# Antibody Fv variants against the Para-Rep C3 endonuclease domain

The target is the CRESS-DNA virus Rep endonuclease domain of Para-Rep C3, from Milk vetch dwarf C3 alphasatellite.

Target sequence: TVQSTCWVFTLNFKGEIPILPFNERVQYACWQHERVGHDHLQGFIQMKAQQSLGQMKAIIPGAHFEKMRALNSDQAKAYAMKEDTRIEGPWEYGKY

Starting Fv, with heavy (HC) and light (LC) chains each numbered sequentially: VH: QVQLQESGPGLVKPSQTLSLTCSFSGFSLSSETQGIGWIRQPSGKGLEWLAYINGKDDKYYNPSLKSRLTISKDTSKNQVSLKITSVTAADTAVYFCARVVFNIFEYWGQGTLVTVSS VL: DIQMTQSTSSLSASVGDRVTITCRASQRIGVNLAWYQQKPGKAVKLLIYYAKNLMSGVPSRFSGSGSGTDYTLTISSLQQEDFATYFCQQTLTLPITFGQGTKLEIK

Backbone model:
């Protein structure tokens, strides 16, 4: 079972931009609205403890996740916050 | 587009049960992190959370009022109901329903005034 | 229970002013704080969630800060339509609790 504290995610949506329901198990998250073919949220999330893919999908239902090593977290955060594809945001939760 | 609208009796006599309905459109209640909540505001006063219900039918009540409150939903009609038993003049307020995402009240109705009077 | 305190109940200001409204939690709530705007006869509007995130459609003159127990809502250049009552709310835990509100009035 693949586990990590760091993940990049993509969440497709239609209509209003969803508020993501984070709690104190999340150390940090950042995300923004992008539109490349379709509207989606592109984000980075850092958990306080190791999480499986299934546990991450419970946090953000419907999202696609890619595992990231903790050493790559700066690069993953920068990717999630890249300005050249941003429609709205960025939004943040927690402390990096 | 998300819309919520409260409906209620306007006037209720003391000791009766106050029944409120929130009709919503533009979304469904399907998950434990999404719900409909009720908040009230007496004239010239602050906001008081009453209850909320999520898409999995979990129900949460303000402990100070819990014995008098019942929240329920009818997903086929996109409606959430709140009942408050044994009302007094202290229950006179504007009542709002709002879409809840994990304790955040994302979108609110315009409110409905309920007056408790003889 | 977490008590939310807005120590200023009323604040007078002029169009163009920078306005700061404060909110204090009785215990640490991290970024789990929302700000709401209420105008008479209108639905309450969520302005800011998770302490500093603006809702879509909220003007950029609004900003929020704080990450412990002390929070601020700032309006960088007050506009005529910003005269309203502003409430903070902790989103961390039940029961849900609000500050008592700060009414922003025209000087």
């Amino acid at each position: 079972t693949v586990q990590s504290t760091c993940w990049v995610f993509t969440l497709n949506f239609k209509g209003e931009i969803p508020i993501l329901p984070f709690n104190e198990r999340v150390q940090y998250a950042c995300w923004q609205h992008e539109r490349v073919g379709h509207d989606h949220l592109q984000g980075f999330i850092q958990m306080k403890a190791q999480q499986s893919l299934g546990q991450m999908k419970a946090i953000i239902p419907g999202a696609h996740f890619e595992k990231m090593r903790a050493l790559n977290s700066d690069q993953a955060k920068a990717y999630a916050m890249k300005e050249d594809t941003r429609i709205e945001g960025p939004w943040e939760y927690g402390k990096y | 587009q998300v819309q919520l609208q409260e409906s209620g009796p306007g006037l209720v006599k003391p000791s009766q049960t106050l029944s409120l309905t929130c009709s919503f459109s533009g979304f469904s209640l399907s998950s434990e992190t999404q719900g409909i909540g009720w908040i009230r505001q007496p004239s010239g006063k602050g906001l008081e959370w009453l209850a909320y219900i999520n898409g999995k039918d979990d129900k949460y009540y303000n402990p100070s009022l819990k014995s008098r409150l019942t929240i329920s939903k009818d997903t086929s009609k996109n409606q959430v109901s709140l009942k408050i038993t044994s009302v007094t003049a202290a229950d006179t307020a504007v009542y709002f329903c709002a879409r809840v995402v994990f304790n955040i009240f994302e979108y609110w109705g315009q409110g409905t005034l309920v007056t408790v009077s003889s | 229970d977490i008590q939310m305190t807005q120590s200023t109940s009323s604040l007078s200001a002029s169009v163009g002013d920078r306005v700061t409204i404060t909110c204090r939690a009785s215990q640490r709530i991290g970024v789990n704080l929302a700000w709401y705007q209420q105008k008479p006869g209108k639905a309450v509007k969520l302005l800011i969630y998770y302490a500093k995130n603006l809702m879509s459609g909220v003007p950029s003159r609004f900003s929020g800060s704080g990450s412990g127990t002390d929070y601020t809502l700032t309006i960088s250049s007050l506009q005529q339509e910003d005269f309203a009552t502003y409430f903070c709310q902790q989103t961390l835990t039940l029961p849900i609790t609000f500050g008592q509100g700060t009414k922003l009035e025209i000087k």

All structures and binding effects here are computed predictions, not experimental measurements.

## HC V101->F

With HC V101->F, predicted affinity falls far below that of the reference, the best design so far, which here is the starting Fv. The CDR-H3 valine rests against target I19 and P21, whereas the phenylalanine variant has no reliable bound pose. The ring is probably too bulky for this spot on the target loop.

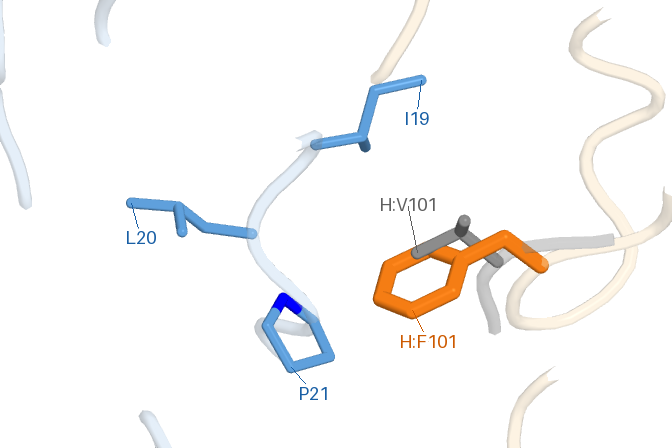
HC V101->F near target I19, L20 and P21, with the old side chain gray, the new one orange and target residues blue. Only one of the repeated predictions is pictured each time, with dashes for its possible hydrogen bonds; a bond that most other predictions lack is treated as absent in the text.

## LC N53->Y

Against the reference, LC N53->Y ranks far lower for predicted binding. The CDR-L2 asparagine lies against target W91 and hydrogen-bonds to the backbone of target E92. With tyrosine, the complex cannot be placed confidently, suggesting that a long aromatic side chain cannot replace a short amide beside this strand.

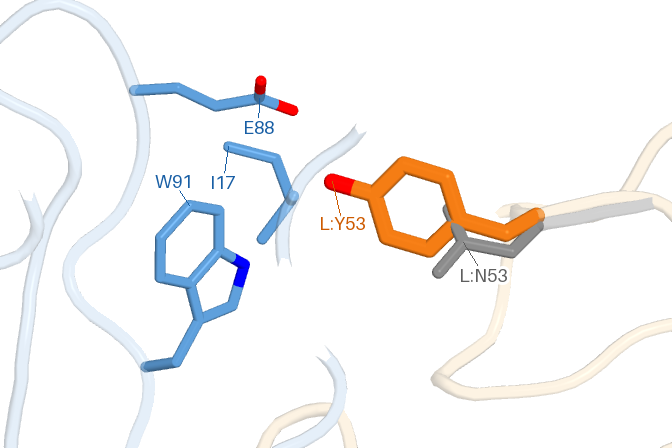
LC N53->Y with target I17, E88 and W91, the old binder overlaid on the new pose.

## LC S56->K

The LC S56->K variant's predicted affinity stays about level with the reference. In CDR-L2, a hydrogen bond to target E88 becomes a salt bridge. HC Y107 replaces HC V2 at target E16 and LC N32 meets target Y93, but LC L54 loses its backbone hydrogen bond to target W91. These exchanges may cancel out, and serine stays.

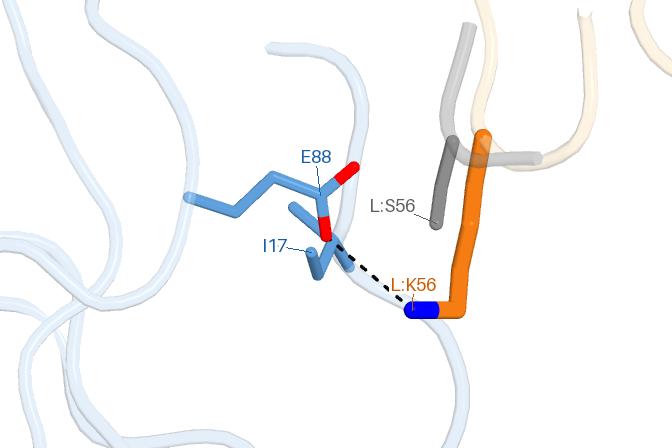
LC S56->K with target I17 and E88.

## HC V101->F, LC V31->H and LC N53->T

For HC V101->F with LC V31->H and LC N53->T, the computed verdict is strongly detrimental. The original residues touch both the target loop (I19, P21) and strand (W91 to Y93), and no dependable pose survives their replacement. HC V101->F is damaging alone and could explain the loss without either LC mutation.

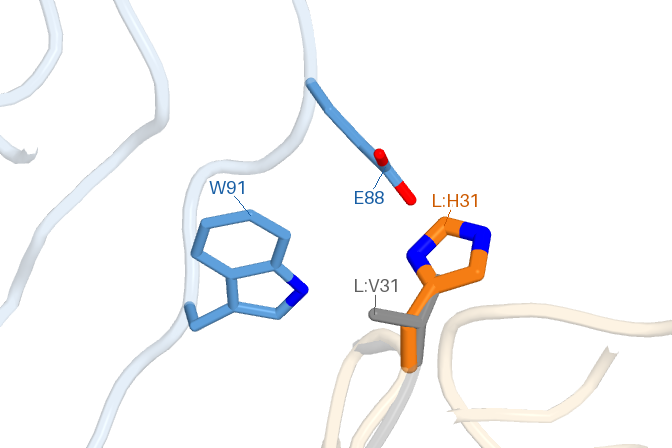
LC V31->H with target E88 and W91, the old binder overlaid on the new pose.

## HC V101->Q, HC E106->A and LC V31->H

The variant carrying HC V101->Q, HC E106->A and LC V31->H is predicted to associate far less readily than the reference. Both HC positions originally contact target I19, and LC V31 contacts target Y93. The new pose is uncertain. Polar glutamine and small alanine may cover target I19 poorly, though neither is tested alone.

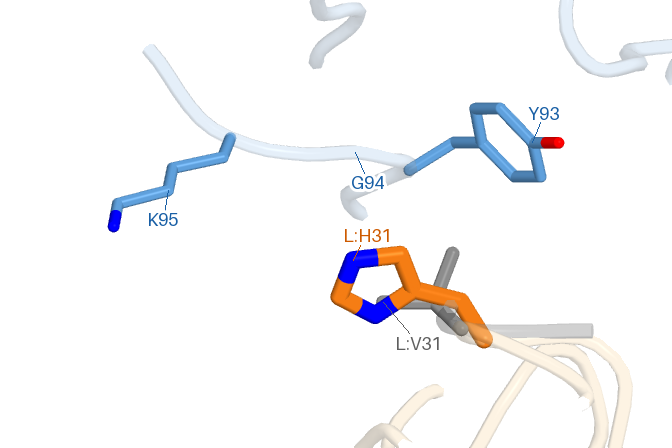
LC V31->H with target Y93, G94 and K95.

## HC T33->M, HC E106->W and LC Y50->W

Together, HC T33->M, HC E106->W and LC Y50->W render the modelled binding far weaker. In the reference, HC T33 meets target P21, HC E106 meets target I19, and LC Y50 sits against target F22, W31 and Y93. All three side chains grow, so crowding is a plausible reason that no convincing complex emerges.

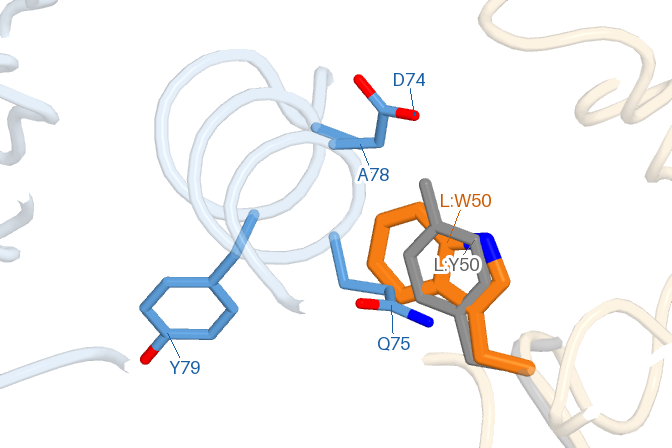
LC Y50->W with target D74, Q75, A78 and Y79, the old binder overlaid on the new pose.

## LC L92->N

When the binder is modified by LC L92->N, its predicted affinity holds steady. The CDR-L3 leucine leans on target E24, while asparagine makes no lasting contact. Elsewhere, target E16 trades HC V2 for a salt bridge with HC R99. The leucine contact appears dispensable, but the mutation brings no gain and is dropped.

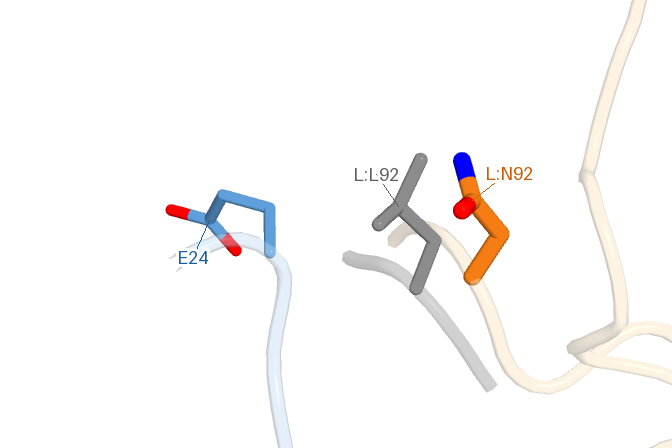
LC L92->N with target E24.

## LC T93->K

Compared with the reference, LC T93->K ranks higher for predicted binding and becomes the new reference. Neither residue at this CDR-L3 position steadily touches the target, and the only change elsewhere is a lost backbone hydrogen bond from HC V2 to target E16. The contacts do not explain the gain, although longer-range attraction to acidic residues such as target E24 is possible.

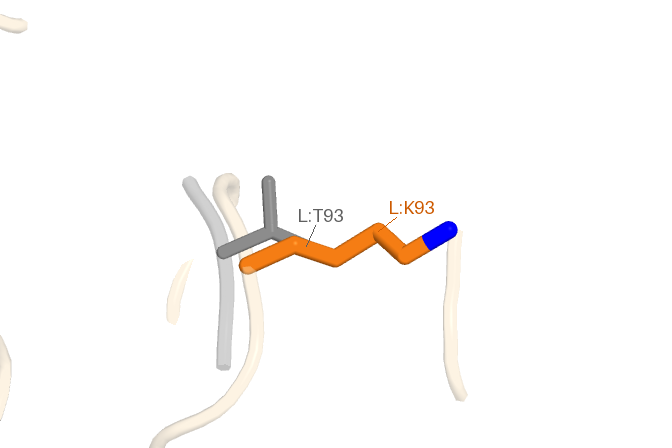
LC T93->K, with no target residue near enough to draw.

## LC N32->D

The LC N32->D variant's affinity is expected to stay level with the reference. Either CDR-L1 side chain lies against target Y93 and hydrogen-bonds to it, consistent with their similar shapes and shared ability to accept hydrogen bonds. LC L92 loses contact with target E24, and the reference is unchanged.

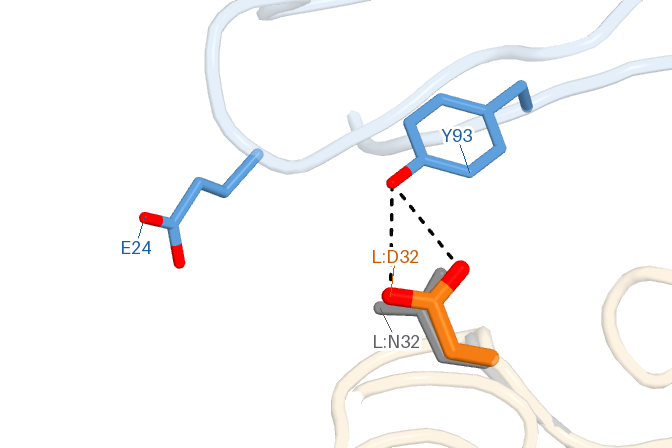
LC N32->D with target E24 and Y93.

## HC R99->K, LC Y49->M and LC N53->W

The predicted verdict on HC R99->K, LC Y49->M and LC N53->W together is severely detrimental. In the reference, HC R99 forms a salt bridge with target E16, LC Y49 touches target I19, and LC N53 holds target W91 and E92. The variant has no trustworthy pose. Tryptophan is a suspect, given the result for tyrosine at LC 53, but its effect is not isolated.

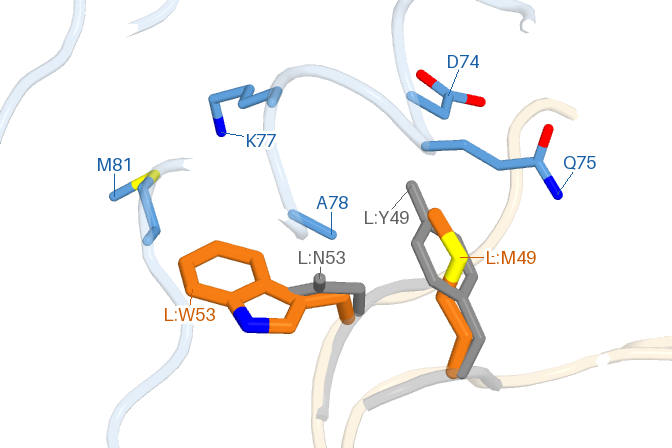
LC Y49->M and LC N53->W with target D74, Q75, K77, A78 and M81, the old binder overlaid on the new pose.

## LC V31->H

The LC V31->H variant is modelled to associate about as readily as the reference and is not kept. The CDR-L1 valine contacts target Y93, whereas histidine touches target G94 and hydrogen-bonds to its backbone. LC K52 also loses its packing against target E92. This tolerance suggests that the earlier combinations containing LC V31->H suffer from their other mutations.

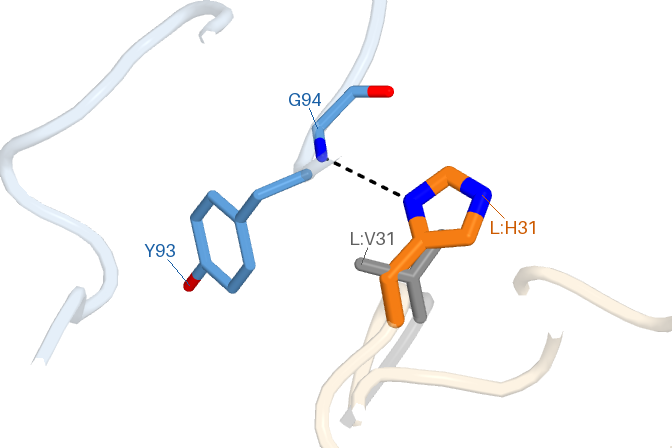
LC V31->H with target Y93 and G94.

## LC V31->Y, LC Y49->F and LC L92->H

Combining LC V31->Y, LC Y49->F and LC L92->H makes predicted binding neither stronger nor weaker. LC Y31 spans target Y93 and G94, framework residue LC F49 reaches target W91 as well as I19, and LC H92 retains target E24. HC Q1 and V2 gain backbone hydrogen bonds to target E16. Loss of the salt bridge between LC K52 and target E92 may offset these additions, and the reference stands.

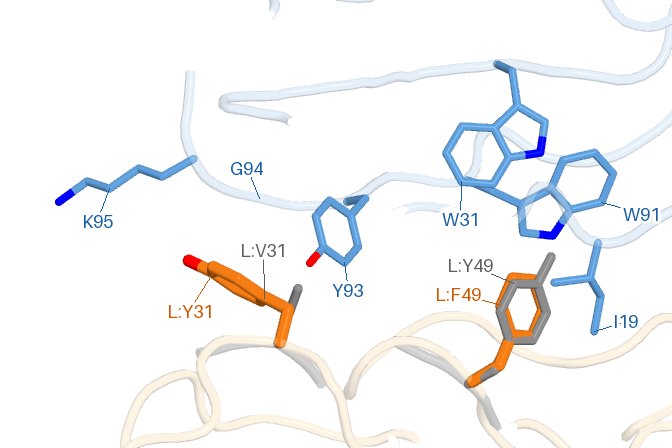
LC Y49->F and LC V31->Y with target I19, W31, W91, Y93 and G94.

## LC Y50->W

With LC Y50->W alone, predicted affinity drops steeply. The CDR-L2 tyrosine hydrogen-bonds to the backbone of target L20 and F22 while nestling against target F22, W31 and Y93. Tryptophan leaves the binding mode unresolved. It is aromatic but larger and lacks the hydroxyl, so it probably cannot do both jobs.

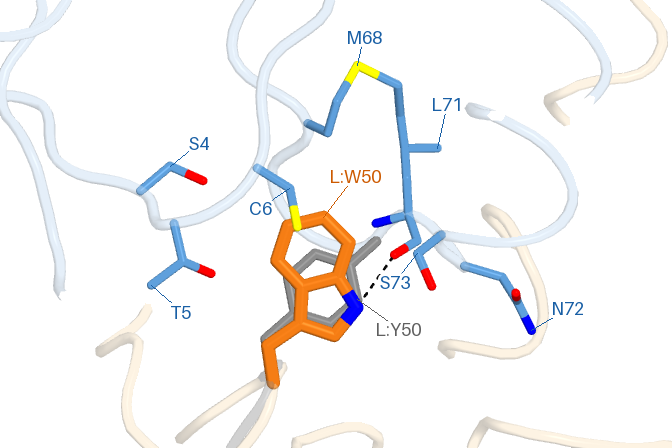
LC Y50->W with target S4, T5, C6, M68 and L71, the old binder overlaid on the new pose.

## LC Y50->I

Set against the reference, LC Y50->I ranks far lower for computed binding. Isoleucine offers neither tyrosine's hydroxyl for the target backbone nor its flat ring for the aromatic cluster, and no reliable pose is found. Taken with tryptophan, this suggests that hydrophobicity alone is insufficient here.

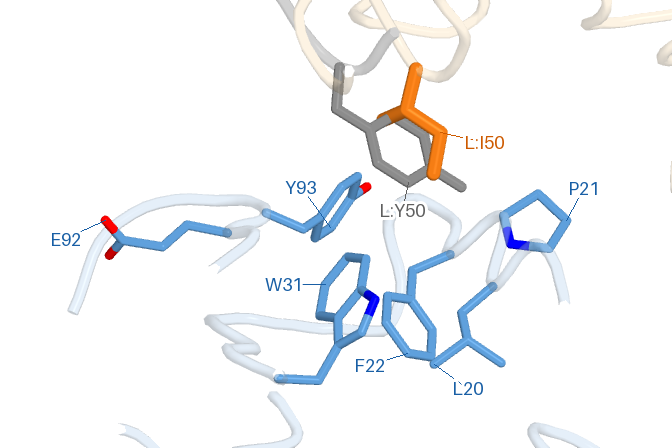
LC Y50->I with target L20, F22, W31 and Y93.

## LC N53->H

The LC N53->H variant's predicted affinity sinks far below the reference. Asparagine's contacts with target W91 and the E92 backbone give way to an uncertain pose. Histidine can also form hydrogen bonds, so the position seems to depend on the amide's size and geometry as well as its polarity.

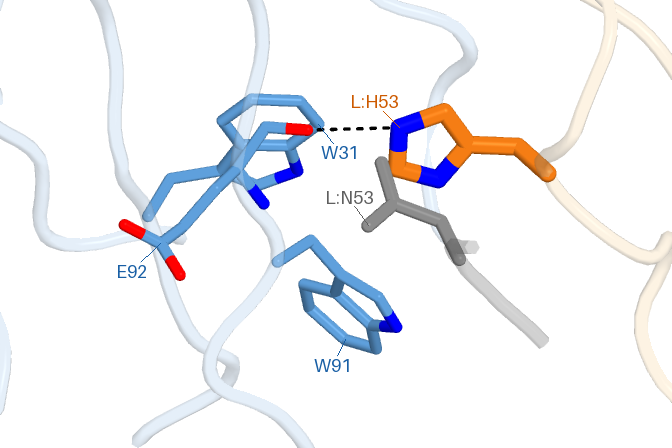
LC N53->H with target W31, W91 and E92.

## HC Q34->I

For HC Q34->I, the computed verdict is inconsequential, and glutamine stays. Neither CDR-H1 side chain has a persistent target contact, which may explain the tolerance. Elsewhere, LC V31 gains target G94, HC F102 leaves target F22 and N23, and LC N32 loses its hydrogen bond to target Y93, all with little net effect.

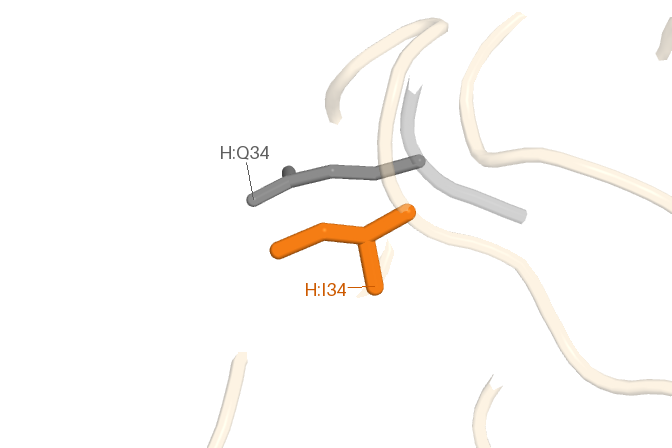
HC Q34->I, with no target residue near enough to draw.

## HC S30->T, HC F102->G and LC N32->D

The variant with HC S30->T, HC F102->G and LC N32->D is predicted to associate more readily than the reference, and all three mutations are carried forward. In CDR-H3, HC F102 covers target P21, F22 and N23, whereas glycine only grazes P21. HC 30 has no steady target contact before or after, and LC D32 preserves the hydrogen bond and packing with target Y93.

Reduced contact does not itself explain the gain. Glycine might relieve strain in CDR-H3, but only LC N32->D is tested separately, with a neutral result, so the credit belongs to the combination.

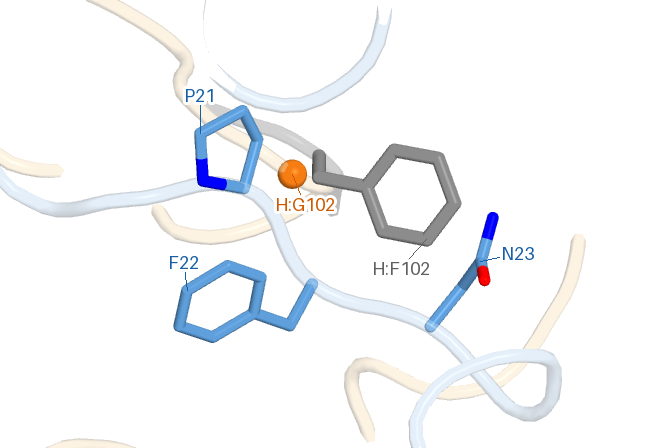
HC F102->G with target P21, F22 and N23.

## LC M55->R

LC M55->R renders the binder slightly stronger in predicted binding and is kept. The CDR-L2 methionine rests on target I19, while arginine only brushes target E16 and I19, and LC K52 stops packing against target E92. A positive charge near target E16 may narrowly outweigh the lost hydrophobic contact.

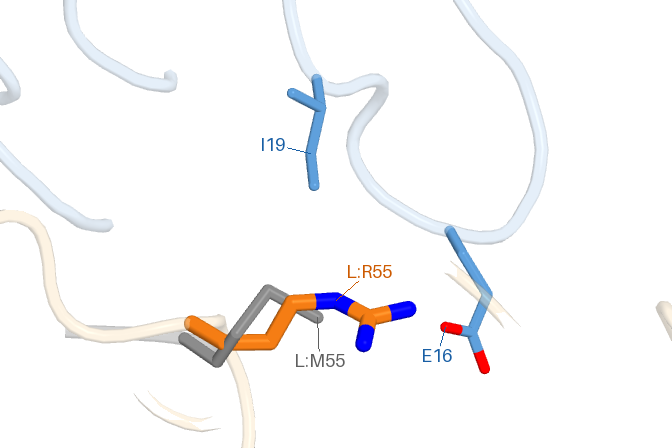
LC M55->R with target E16 and I19.

## The design with HC S30->T, HC F102->G, LC N32->D, LC M55->R and LC T93->K

The best design overall carries these five mutations. It ranks far above the start for predicted binding, and its interface is modelled with confidence.

Final sequence: VH: QVQLQESGPGLVKPSQTLSLTCSFSGFSLTSETQGIGWIRQPSGKGLEWLAYINGKDDKYYNPSLKSRLTISKDTSKNQVSLKITSVTAADTAVYFCARVVGNIFEYWGQGTLVTVSS VL: DIQMTQSTSSLSASVGDRVTITCRASQRIGVDLAWYQQKPGKAVKLLIYYAKNLRSGVPSRFSGSGSGTDYTLTISSLQQEDFATYFCQQTLKLPITFGQGTKLEIK

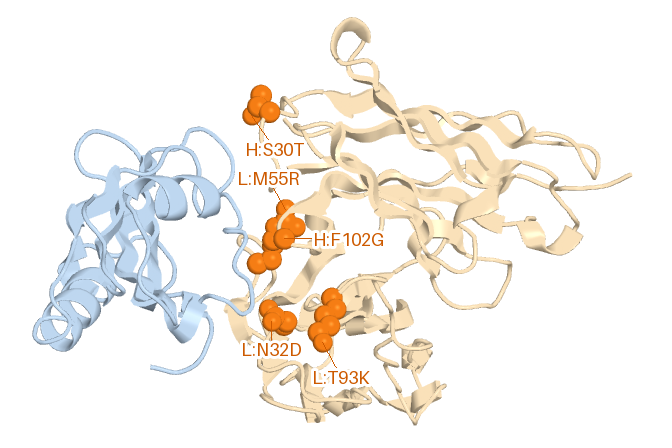
The final complex, with the target pale blue, the binder pale orange and side chains that differ from the start as orange spheres.

The predictions favor a binder that grips both the target's I19 to F22 loop and its W91 to Y93 strand. The clearest requirements are tyrosine at LC 50, pairing backbone hydrogen bonds with aromatic packing; a short amide at LC 53 against the strand; and a compact hydrophobic residue, valine, at HC 101. Around them, HC I104, HC E106 and LC Y49 cover target I19, HC T33 meets target P21, and asparagine or aspartate at LC 32 hydrogen-bonds to target Y93.

HC 34 and LC 31, 56 and 92 tolerate the substitutions tried, as does LC 49 with phenylalanine, but extra contacts there bring no predicted gain. The predictions prefer lysine at LC 93 and, slightly, arginine at LC 55, although lysine at LC 56 shows that positive charge does not help everywhere. HC 102 appears not to need a large side chain. What they disfavor most is replacing LC Y50 or putting a ring at LC 53 or HC 101.